# Mutating a minibinder against a TfoX/Sxy family regulator

The target is a TfoX/Sxy family transcriptional regulator of competence genes from the Terrabacteria group, possibly just one domain of it.

Target sequence: MTDLAARVRALLDVPTVEKRMFGGISFMADDAMLLSVRGSGDLLVRVDPARSEELRADHGATLTTMGNRSMGPGWLTVPAGRLGTAEQLQFWLDVALEFNGQR

Starting binder: GLKKLKKALKELMKESKKNDAKVFRNQVEILRDLGREDLVKILKDIIKEFGSKKVAKSEYMSEVLYVYLETGSEDEAEKKVKEIIKKKSQ

Predicted complex (target, then binder):
């Protein structure tokens, strides 16, 4: 299990429970999936759908798919190459936490 | 449609001992976002047969559904179920 899950665990400052979901380790906060560390090393993040275009255009995320189907604008995949520093990873954790708090 | 997948998921439920209602709710939410109401119906049928607490207890359900969604193959999903059951019997 990857360096990424350990890094997420170290940076999160809110209570979470880790569960196996949809091909990865999902971090659950407040009874909802916050984000998932995929087996590929990419990060699946739940985001405010209104921010989807910005986050894709400006921060390199893509729409998450399963097979050939999109999960919609509120489910983004962040490629491993954009998660290399603690600062980069913290950005995405903050995005996920912001949406989780608005739920 | 999807008879093999449904049978495989039922076999998984008979072997399941994990417990998490949160996993089930997120599974349904994801499937609806994917436009897979056919799979939501299968999950609801399984809940009716096995009870909501037992279905909610199986995080491996999400793993099997993931294999099916990625591959489009009921055979691959069935193989995943057999792997999970074999590991739990060790």
């Amino acid at each position: 299990m990857t360096d990424l899950a350990a890094r997420v665990r170290a940076l999160l400052d809110v209570p979470t429970v880790e569960k196996r979901m949809f091909g990865g380790i999902s971090f659950m906060a407040d009874d909802a999936m916050l984000l998932s560390v995929r087996g590929s090393g990419d990060l699946l993040v739940r985001v405010d759908p209104a921010r989807s275009e910005e986050l894709r255009a400006d921060h390199g995320a893509t729409l998450t798919t399963m097979g050939n189907r999109s999960m919609g604008p509120g489910w983004l995949t962040v490629p491993a190459g954009r998660l290399g520093t603690a600062e980069q990873l913290q950005f995405w954790l903050d995005v996920a936490l912001e949406f989780n708090g608005q739920r | 449609g999807l008879k093999k997948l449904k049978k495989a998921l039922k076999e998984l439920m008979k072997e399941s001992k994990k417990n998490d209602a949160k996993v089930f709710r997120n599974q349904v939410e994801i499937l609806r976002d994917l436009g897979r109401e056919d799979l939501v119906k299968i999950l609801k049928d399984i809940i009716k047969e096995f009870g909501s607490k037992k279905v909610a207890k199986s995080e491996y359900m999400s793993e099997v559904l993931y294999v099916y969604l990625e591959t489009g193959s009921e055979d691959e999903a069935e193989k995943k179920v057999k792997e999970i059951i074999k590991k739990k019997s060790q």

Every structure and outcome here is a model's prediction, and none was measured experimentally.

## Binder helices 2 and 4

Step 1 tries I30V/R36H/E59G/S62L, spanning helix 2, the following loop and helix 4. The starting binder has no reliable placement on the target, so there are no old contacts to describe. If these mutations go in, the target is predicted to find the binder a looser partner. The variant cannot be placed either, which leaves the drop unexplained. The start remains the parent, the design that each step builds on and is compared with.

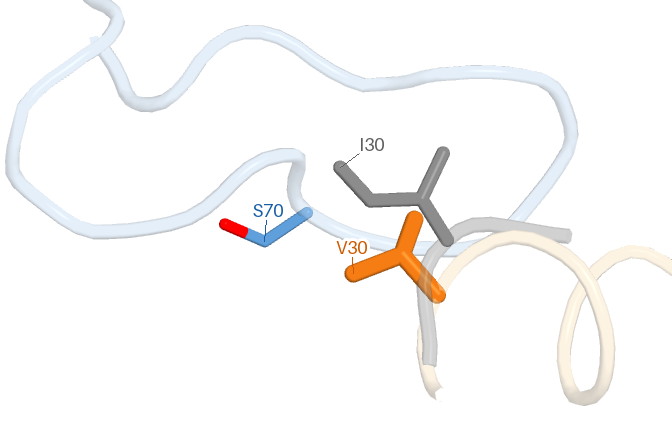
I30V near target S70, with the old binder laid onto the new pose, the old side chain gray, the new one orange and the target's residues blue. The close-ups each come from a single predicted structure, whose polar contacts are dashed; some don't hold up in repeat predictions, and the text doesn't count them.

Step 2 is N26W, at a helix 2 position with no assignable partners. As for binding, the prediction is about the same as for the parent. The large aromatic ring does not settle the pose, and the mutation is not kept.

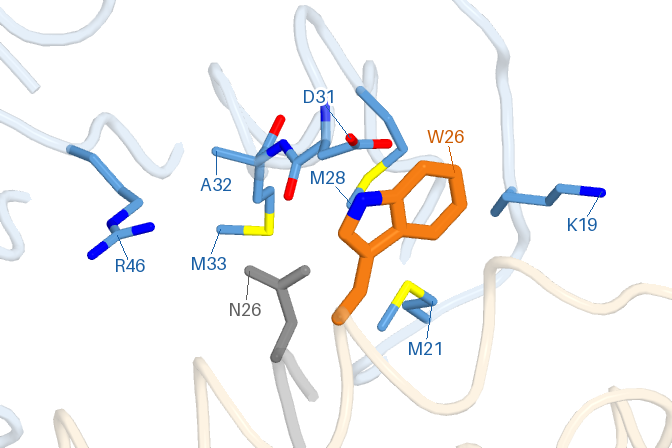
N26W among target M21, M28, D31 and M33.

Step 3, Y60H/Y66M, replaces two helix 4 tyrosines whose contacts are likewise unknown. It would seem that the pair leaves predicted affinity lower. Without a dependable pose, no structural reason can be given, and the parent stays.

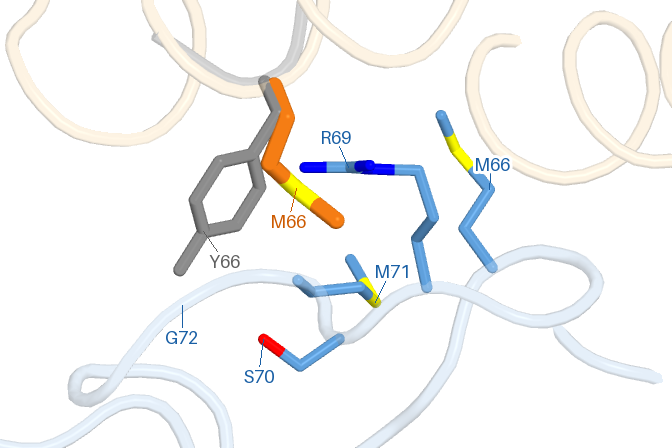
Y66M near target M66, R69 and M71, with the old binder laid onto the new pose.

Step 4 makes Q27M in helix 2, where the glutamine has no defined contacts. The prediction marks this as affinity-enhancing, and it becomes the parent. The complex now has a credible pose, with M27 against target F22. A flexible, nonpolar methionine probably covers that aromatic ring better than a polar amide can.

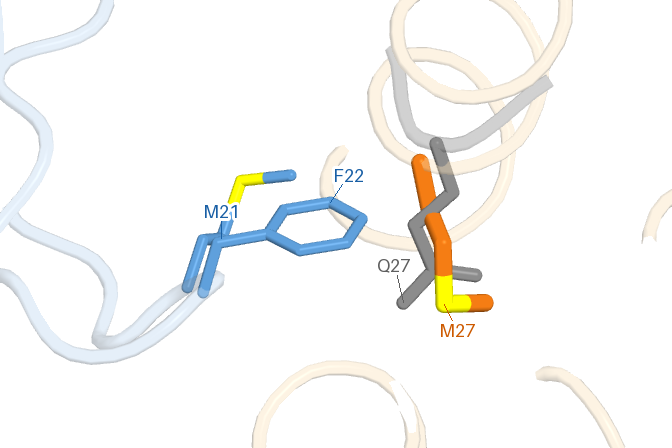
Q27M beside target M21 and F22.

## Around target F22, M66 and M71

Step 5 is I30V/E70K. In the parent, I30 nestles against target F22, M71 and W75, while E70 rests on target M66 and hydrogen-bonds to the backbone of target G67. With both mutations built in, the binder is expected to be a far looser partner, so neither is kept. The pose becomes uncertain. Valine may underfill the hydrophobic patch and lysine cannot accept a hydrogen bond, but their effects are not separated here.

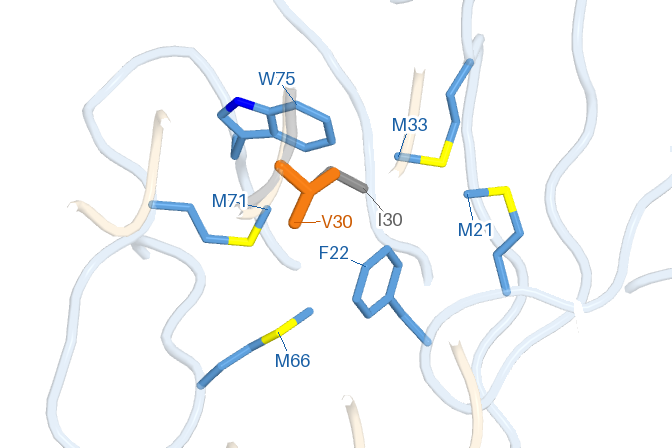
I30V with target F22, M66, M71 and W75.

Step 6, E70R, changes only that glutamate beside target M66 and G67. On binding, the predicted answer is looser than the parent. R70 merely grazes target G67, and new contacts between binder E63 and target M21 do not compensate. The likely reason is that the target backbone here wants a hydrogen-bond acceptor, whereas arginine is a donor. E70 stays.

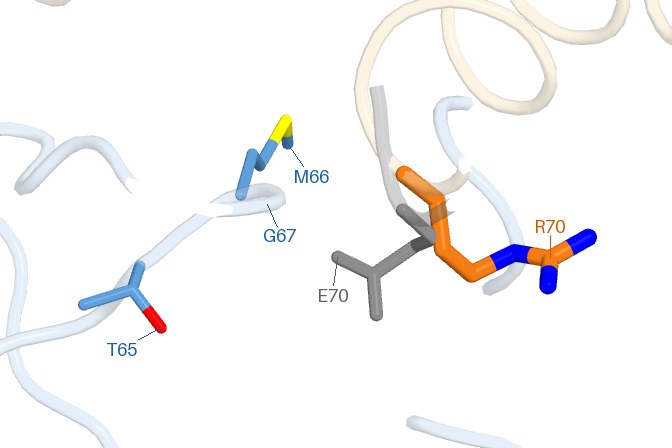
E70R next to target T65, M66 and G67.

Step 7 is L34K/E63D. L34 lies against target M66, R69 and M71, and its backbone hydrogen-bonds to that arginine. E63 touches target R20 and hydrogen-bonds to the backbone of target F22 and G23. The pair appears to leave computed affinity far lower, and is discarded. No clear pose survives. A charge among methionines could be responsible, as could an aspartate too short to reach the backbone.

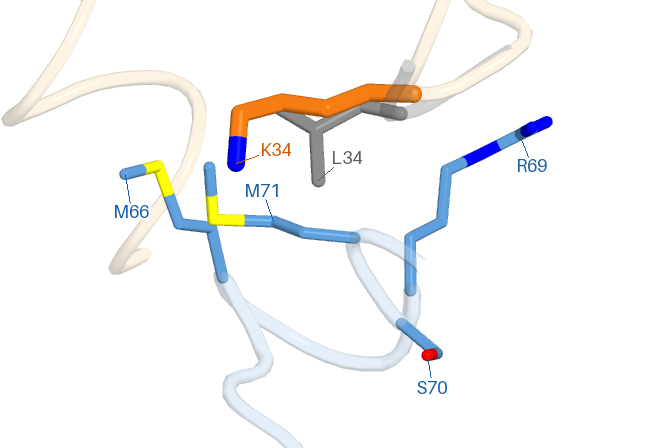
L34K near target M66, R69 and M71, with the variant laid onto the parent's pose.

## The edges at target D31 and R69

Step 8 makes N26D. The asparagine sits against target M28 and hydrogen-bonds to the backbone of target D31 and M33. The predicted verdict is strongly affinity-reducing, so the parent stands. The binder no longer has a trustworthy placement. Since aspartate is nearly the same shape as asparagine, the likely trouble is a negative charge close to target D31 and the nearby backbone carbonyls.

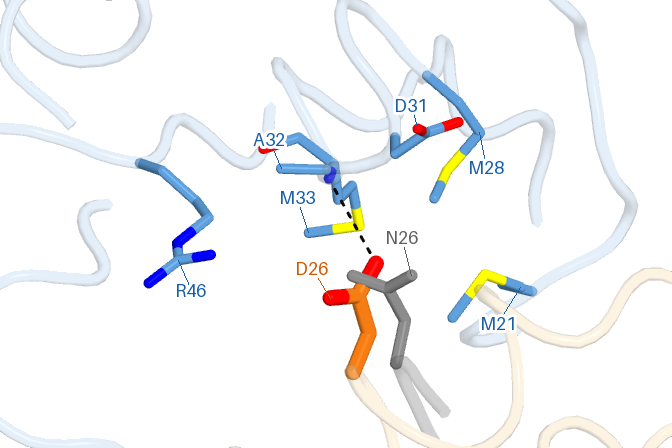
N26D among target M28, D31, A32 and M33.

Step 9 is R36F, at a loop arginine that lies against target R69 despite their like charges. If phenylalanine is put here, the target is predicted to hold the binder far more loosely. The pose is lost, and R36 stays. The contacts do not really explain this, although arginines can stack on each other, so an apparent charge clash need not be worth removing.

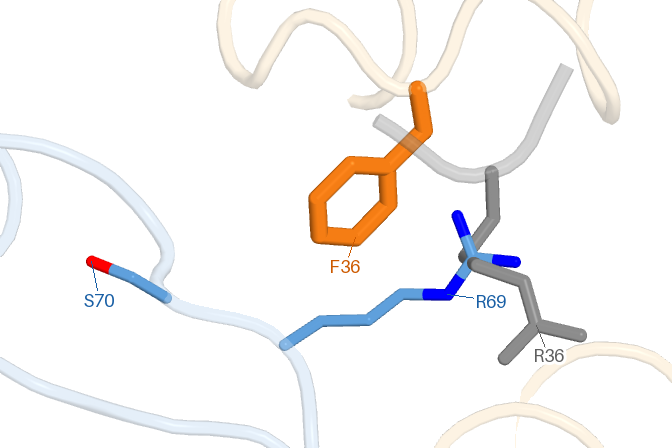
R36F beside target R69 and S70.

## Helix 4 and the target's loops

Step 10 combines M27I/Y66L/L69M/E70V. Binder M27, Y66 and L69 all touch target F22, and binder Y66, L69 and E70 touch target M66. Y66 also meets target G23 and hydrogen-bonds to target R38, while E70 has its bond to target G67. For this set, modelled binding is far looser, and nothing carries forward. The variant has no settled pose. All the replacements are hydrophobic, so altered shape or the missing hydrogen-bonding groups may be the cost.

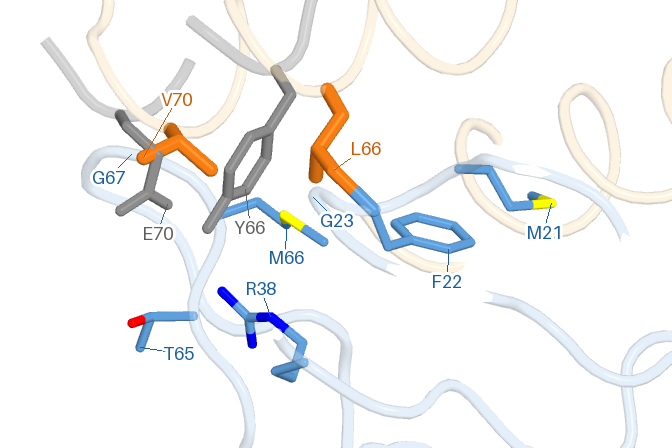
Y66L and E70V with target F22, R38, M66 and G67.

Step 11 is N26S/Y66K, changing the asparagine at target M28, D31 and M33 and the tyrosine that spans target F22, G23, R38 and M66. It would seem that predicted affinity ends up lower, so the parent is retained. S26 touches target M21, and K66 keeps only target F22 and G23. Binder E29 gains a salt bridge to target R103, but E63 loses contact with target R20 and its bond to target F22, and E70 comes off target M66. Losing the tyrosine's bridge between two target loops is a plausible cause, though neither mutation is isolated.

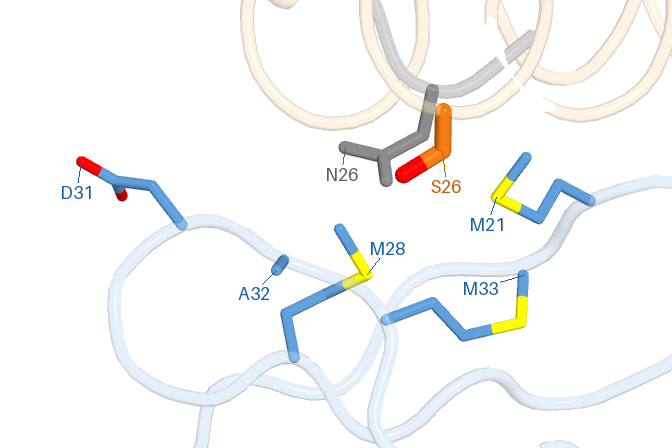
N26S near target M21, M28 and D31.

Step 12 tries R36M/L65I/L69D/E70D. R36 leans on target R69, L65 just brushes target F22, L69 covers target F22 and M66, and E70 reaches target M66 and G67. The prediction classes the set as strongly affinity-reducing, and it is dropped. No dependable pose remains. An aspartate at binder position 69 would put charge against a greasy surface, which makes it a reasonable suspect, but the other mutations may contribute.

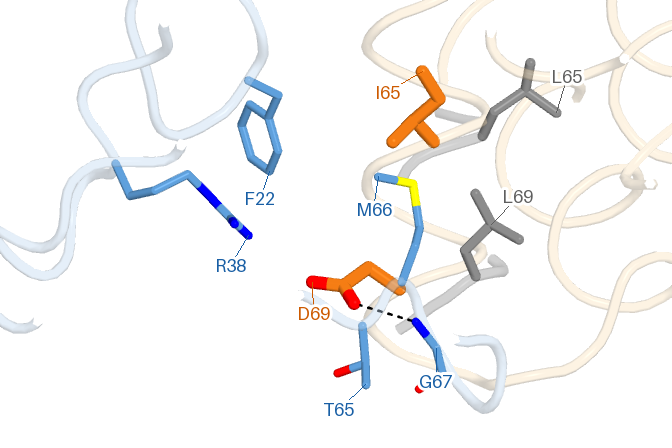
L69D and L65I near target F22, R38 and M66.

Step 13 makes S62N. This serine tucks against target F22 and hydrogen-bonds to its backbone. With asparagine engineered in, the binder is expected to be a much looser partner, so S62 stays. The placement becomes unreliable. Probably a small hydroxyl fits this close approach to the target backbone and a bulkier amide does not.

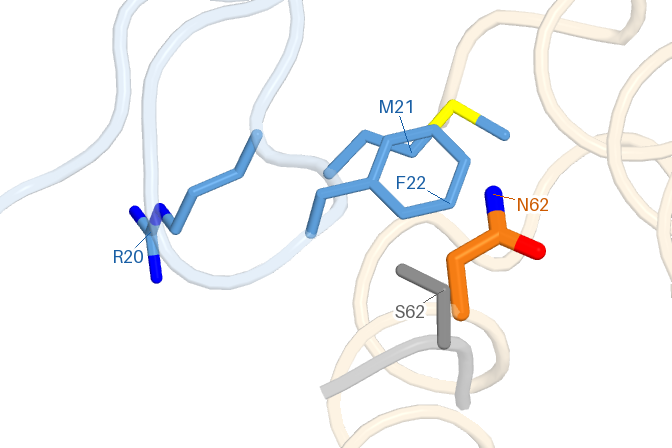
S62N beside target R20, M21 and F22.

Step 14 is E29M/E63M. E29 forms a salt bridge with target R46, and E63 lies on target R20 while bonding to the backbone of target F22 and G23. As for binding, it is computed to be far looser, and both glutamates stay. The variant cannot be placed with confidence. Methionine has similar reach to glutamate but no carboxylate, which suggests that polar chemistry matters at one or both sites.

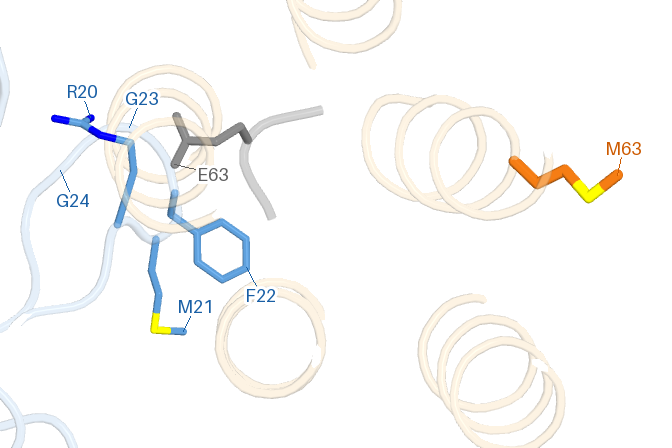
E63M near target R20, F22 and G23, with the variant laid onto the parent's pose.

## The rim near target K19, R20 and D31, and a binder loop

Step 15 is K22S/Y60D. Binder K22 touches target M28 and forms a salt bridge with target D31, while Y60 has no consistent target contact. The pair appears to leave predicted affinity higher, and becomes the parent. S22 still touches target D31, and D60 makes a salt bridge with target R20.

Nearby, binder R25 takes over the pairing with target D31, N26 gains contact with target A32, and E59 with target K19. E63 gives up target R20 and its bond to target F22. The design may benefit from adding one charge pair while replacing another, but neither mutation can be credited alone.

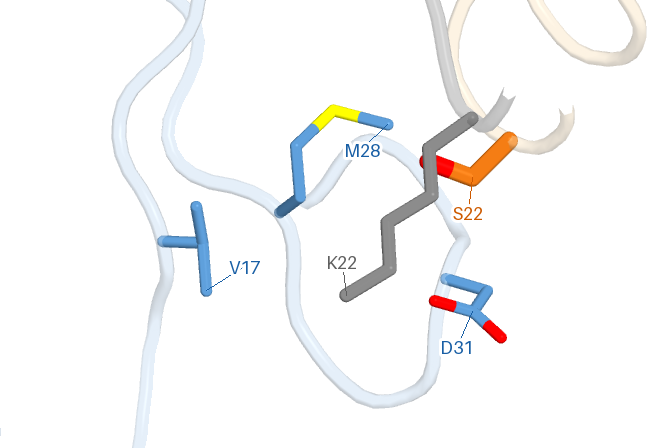
K22S with target V17, M28 and D31.

Step 16 makes K57G in the loop before helix 4, where the lysine has no lasting contact with the target. The predicted verdict is affinity-enhancing, and the mutation is carried forward. Glycine has no lasting contact either, so the interface does not explain the gain. A more permissive loop backbone might help helix 4 sit well, but that is conjecture.

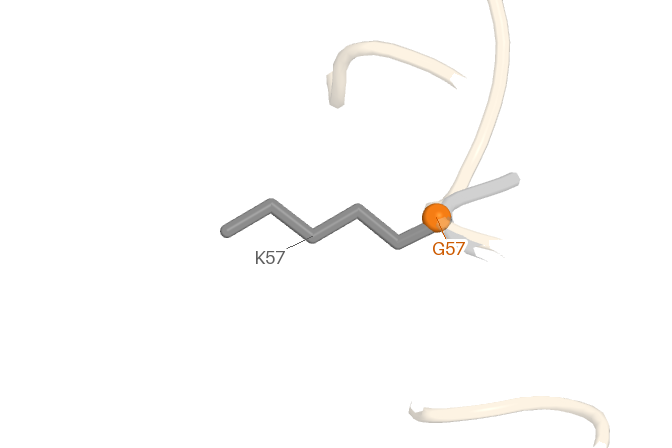
K57G, with no target residue close enough to be drawn.

## Along helix 2

Step 17 is L34Q, changing only the leucine that lies against target M66, R69 and M71. If glutamine goes in, the target is predicted to find the binder a far looser partner, so L34 stays. Q34 adds hydrogen bonds to the backbone of target M66 and R69 and still touches target R69 and M71. However, it stops packing against target M66, and binder L31, S62 and L69 all lose their packing with target F22. The added bonds apparently cannot repay the lost hydrophobic contact, which also fits the lysine tried in step 7.

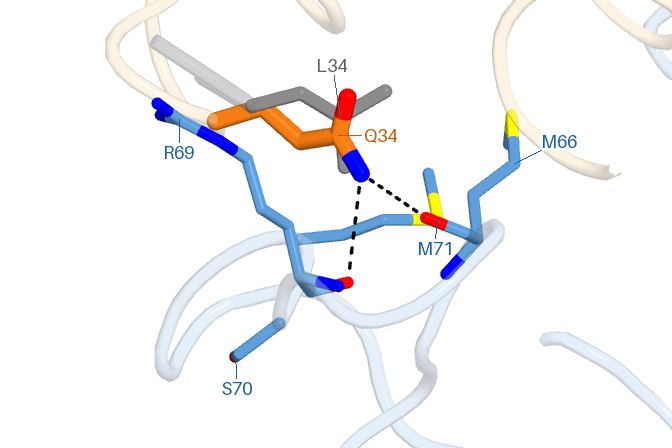
L34Q among target M66, R69, S70 and M71.

Step 18 tries D20L/V23Y. Binder D20, in the loop before helix 2, forms a salt bridge with target K19, and V23 rests on target K19 and M21. For this pair, modelled binding is far looser, and the parent stands. L20 has no stable partner, while Y23 keeps valine's contacts and adds a hydrogen bond to the backbone of target R20. Binder I30 gains target M21 and L65 gains target F22, but R25 loses its bridge to target D31 and S62 its packing with target F22. The lost salt bridges, the tyrosine's bulk, or both may be responsible.

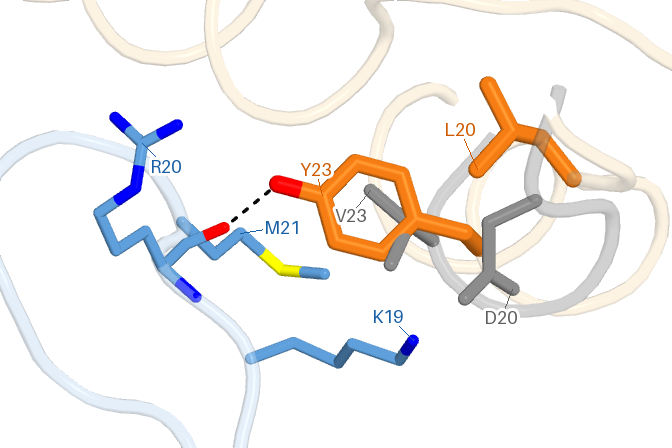
V23Y and D20L beside target K19, R20 and M21.

Step 19 combines N26S/I47N/V55I/S89K. N26 touches target M21, M28 and A32 and bonds to the backbone of target D31 and M33. The other positions, in helix 3, a loop and helix 5, have no persistent target contacts. It would seem that the set leaves predicted affinity higher, and it becomes the parent. S26 touches only target M21, E63 regains its bond to the backbone of target F22, and binder L31 loses contact with that residue. These contacts do not clearly explain the gain or single out a mutation. They do suggest that the asparagine's bonds are dispensable, and that Y66K was the likelier liability in step 11.

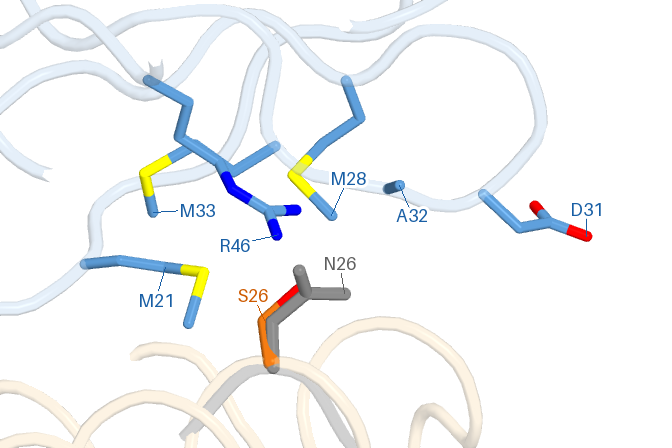
N26S with target M21, M28, D31 and M33.

## The whole interface

The best design is the one from step 19, carrying K22S/N26S/Q27M/I47N/V55I/K57G/Y60D/S89K. It is predicted to bind far better than the start, and its interface is confidently modelled.

Final binder: GLKKLKKALKELMKESKKNDASVFRSMVEILRDLGREDLVKILKDINKEFGSKKIAGSEDMSEVLYVYLETGSEDEAEKKVKEIIKKKKQ

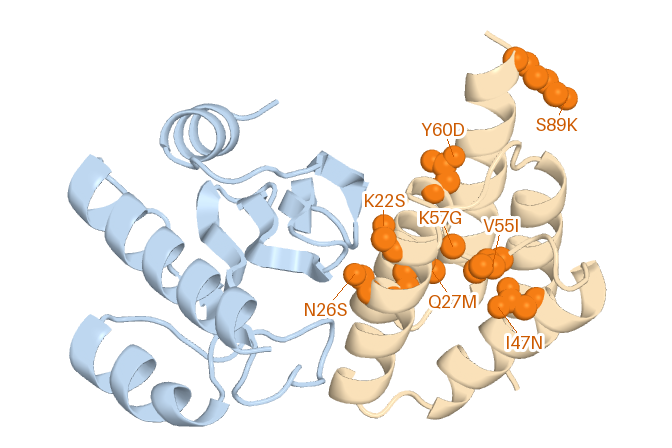
The final complex, with the target pale blue, the binder pale orange and the side chains that differ from the start as orange spheres.

The predictions favor a hydrophobic center over target F22, M66, M71 and W75, supplied by binder M27, I30, L34, Y66 and L69. Single mutations support M27 and L34 directly, while the case for the others rests on contacts and combined mutations. Around that center they favor hydrogen-bonding groups of suitable reach: a small S62 and a longer E63 at the backbone of the target's F22–G23 loop, Y66 at target R38, and E70 at target G67. Binder D33 bonds to target W75 but is untested.

At the rim, the favored design sets acids against the target's basic residues, with D20 at target K19, E59 and D60 at target R20, and E29 at target R46. It accepts serines at binder positions 22 and 26 and benefits from glycine at 57. On the binder, the predictions argue against aspartate at 26, a polar residue at 34, phenylalanine at 36, asparagine at 62 and a positive charge at 70, and against trading the central hydrophobic packing for extra hydrogen bonds.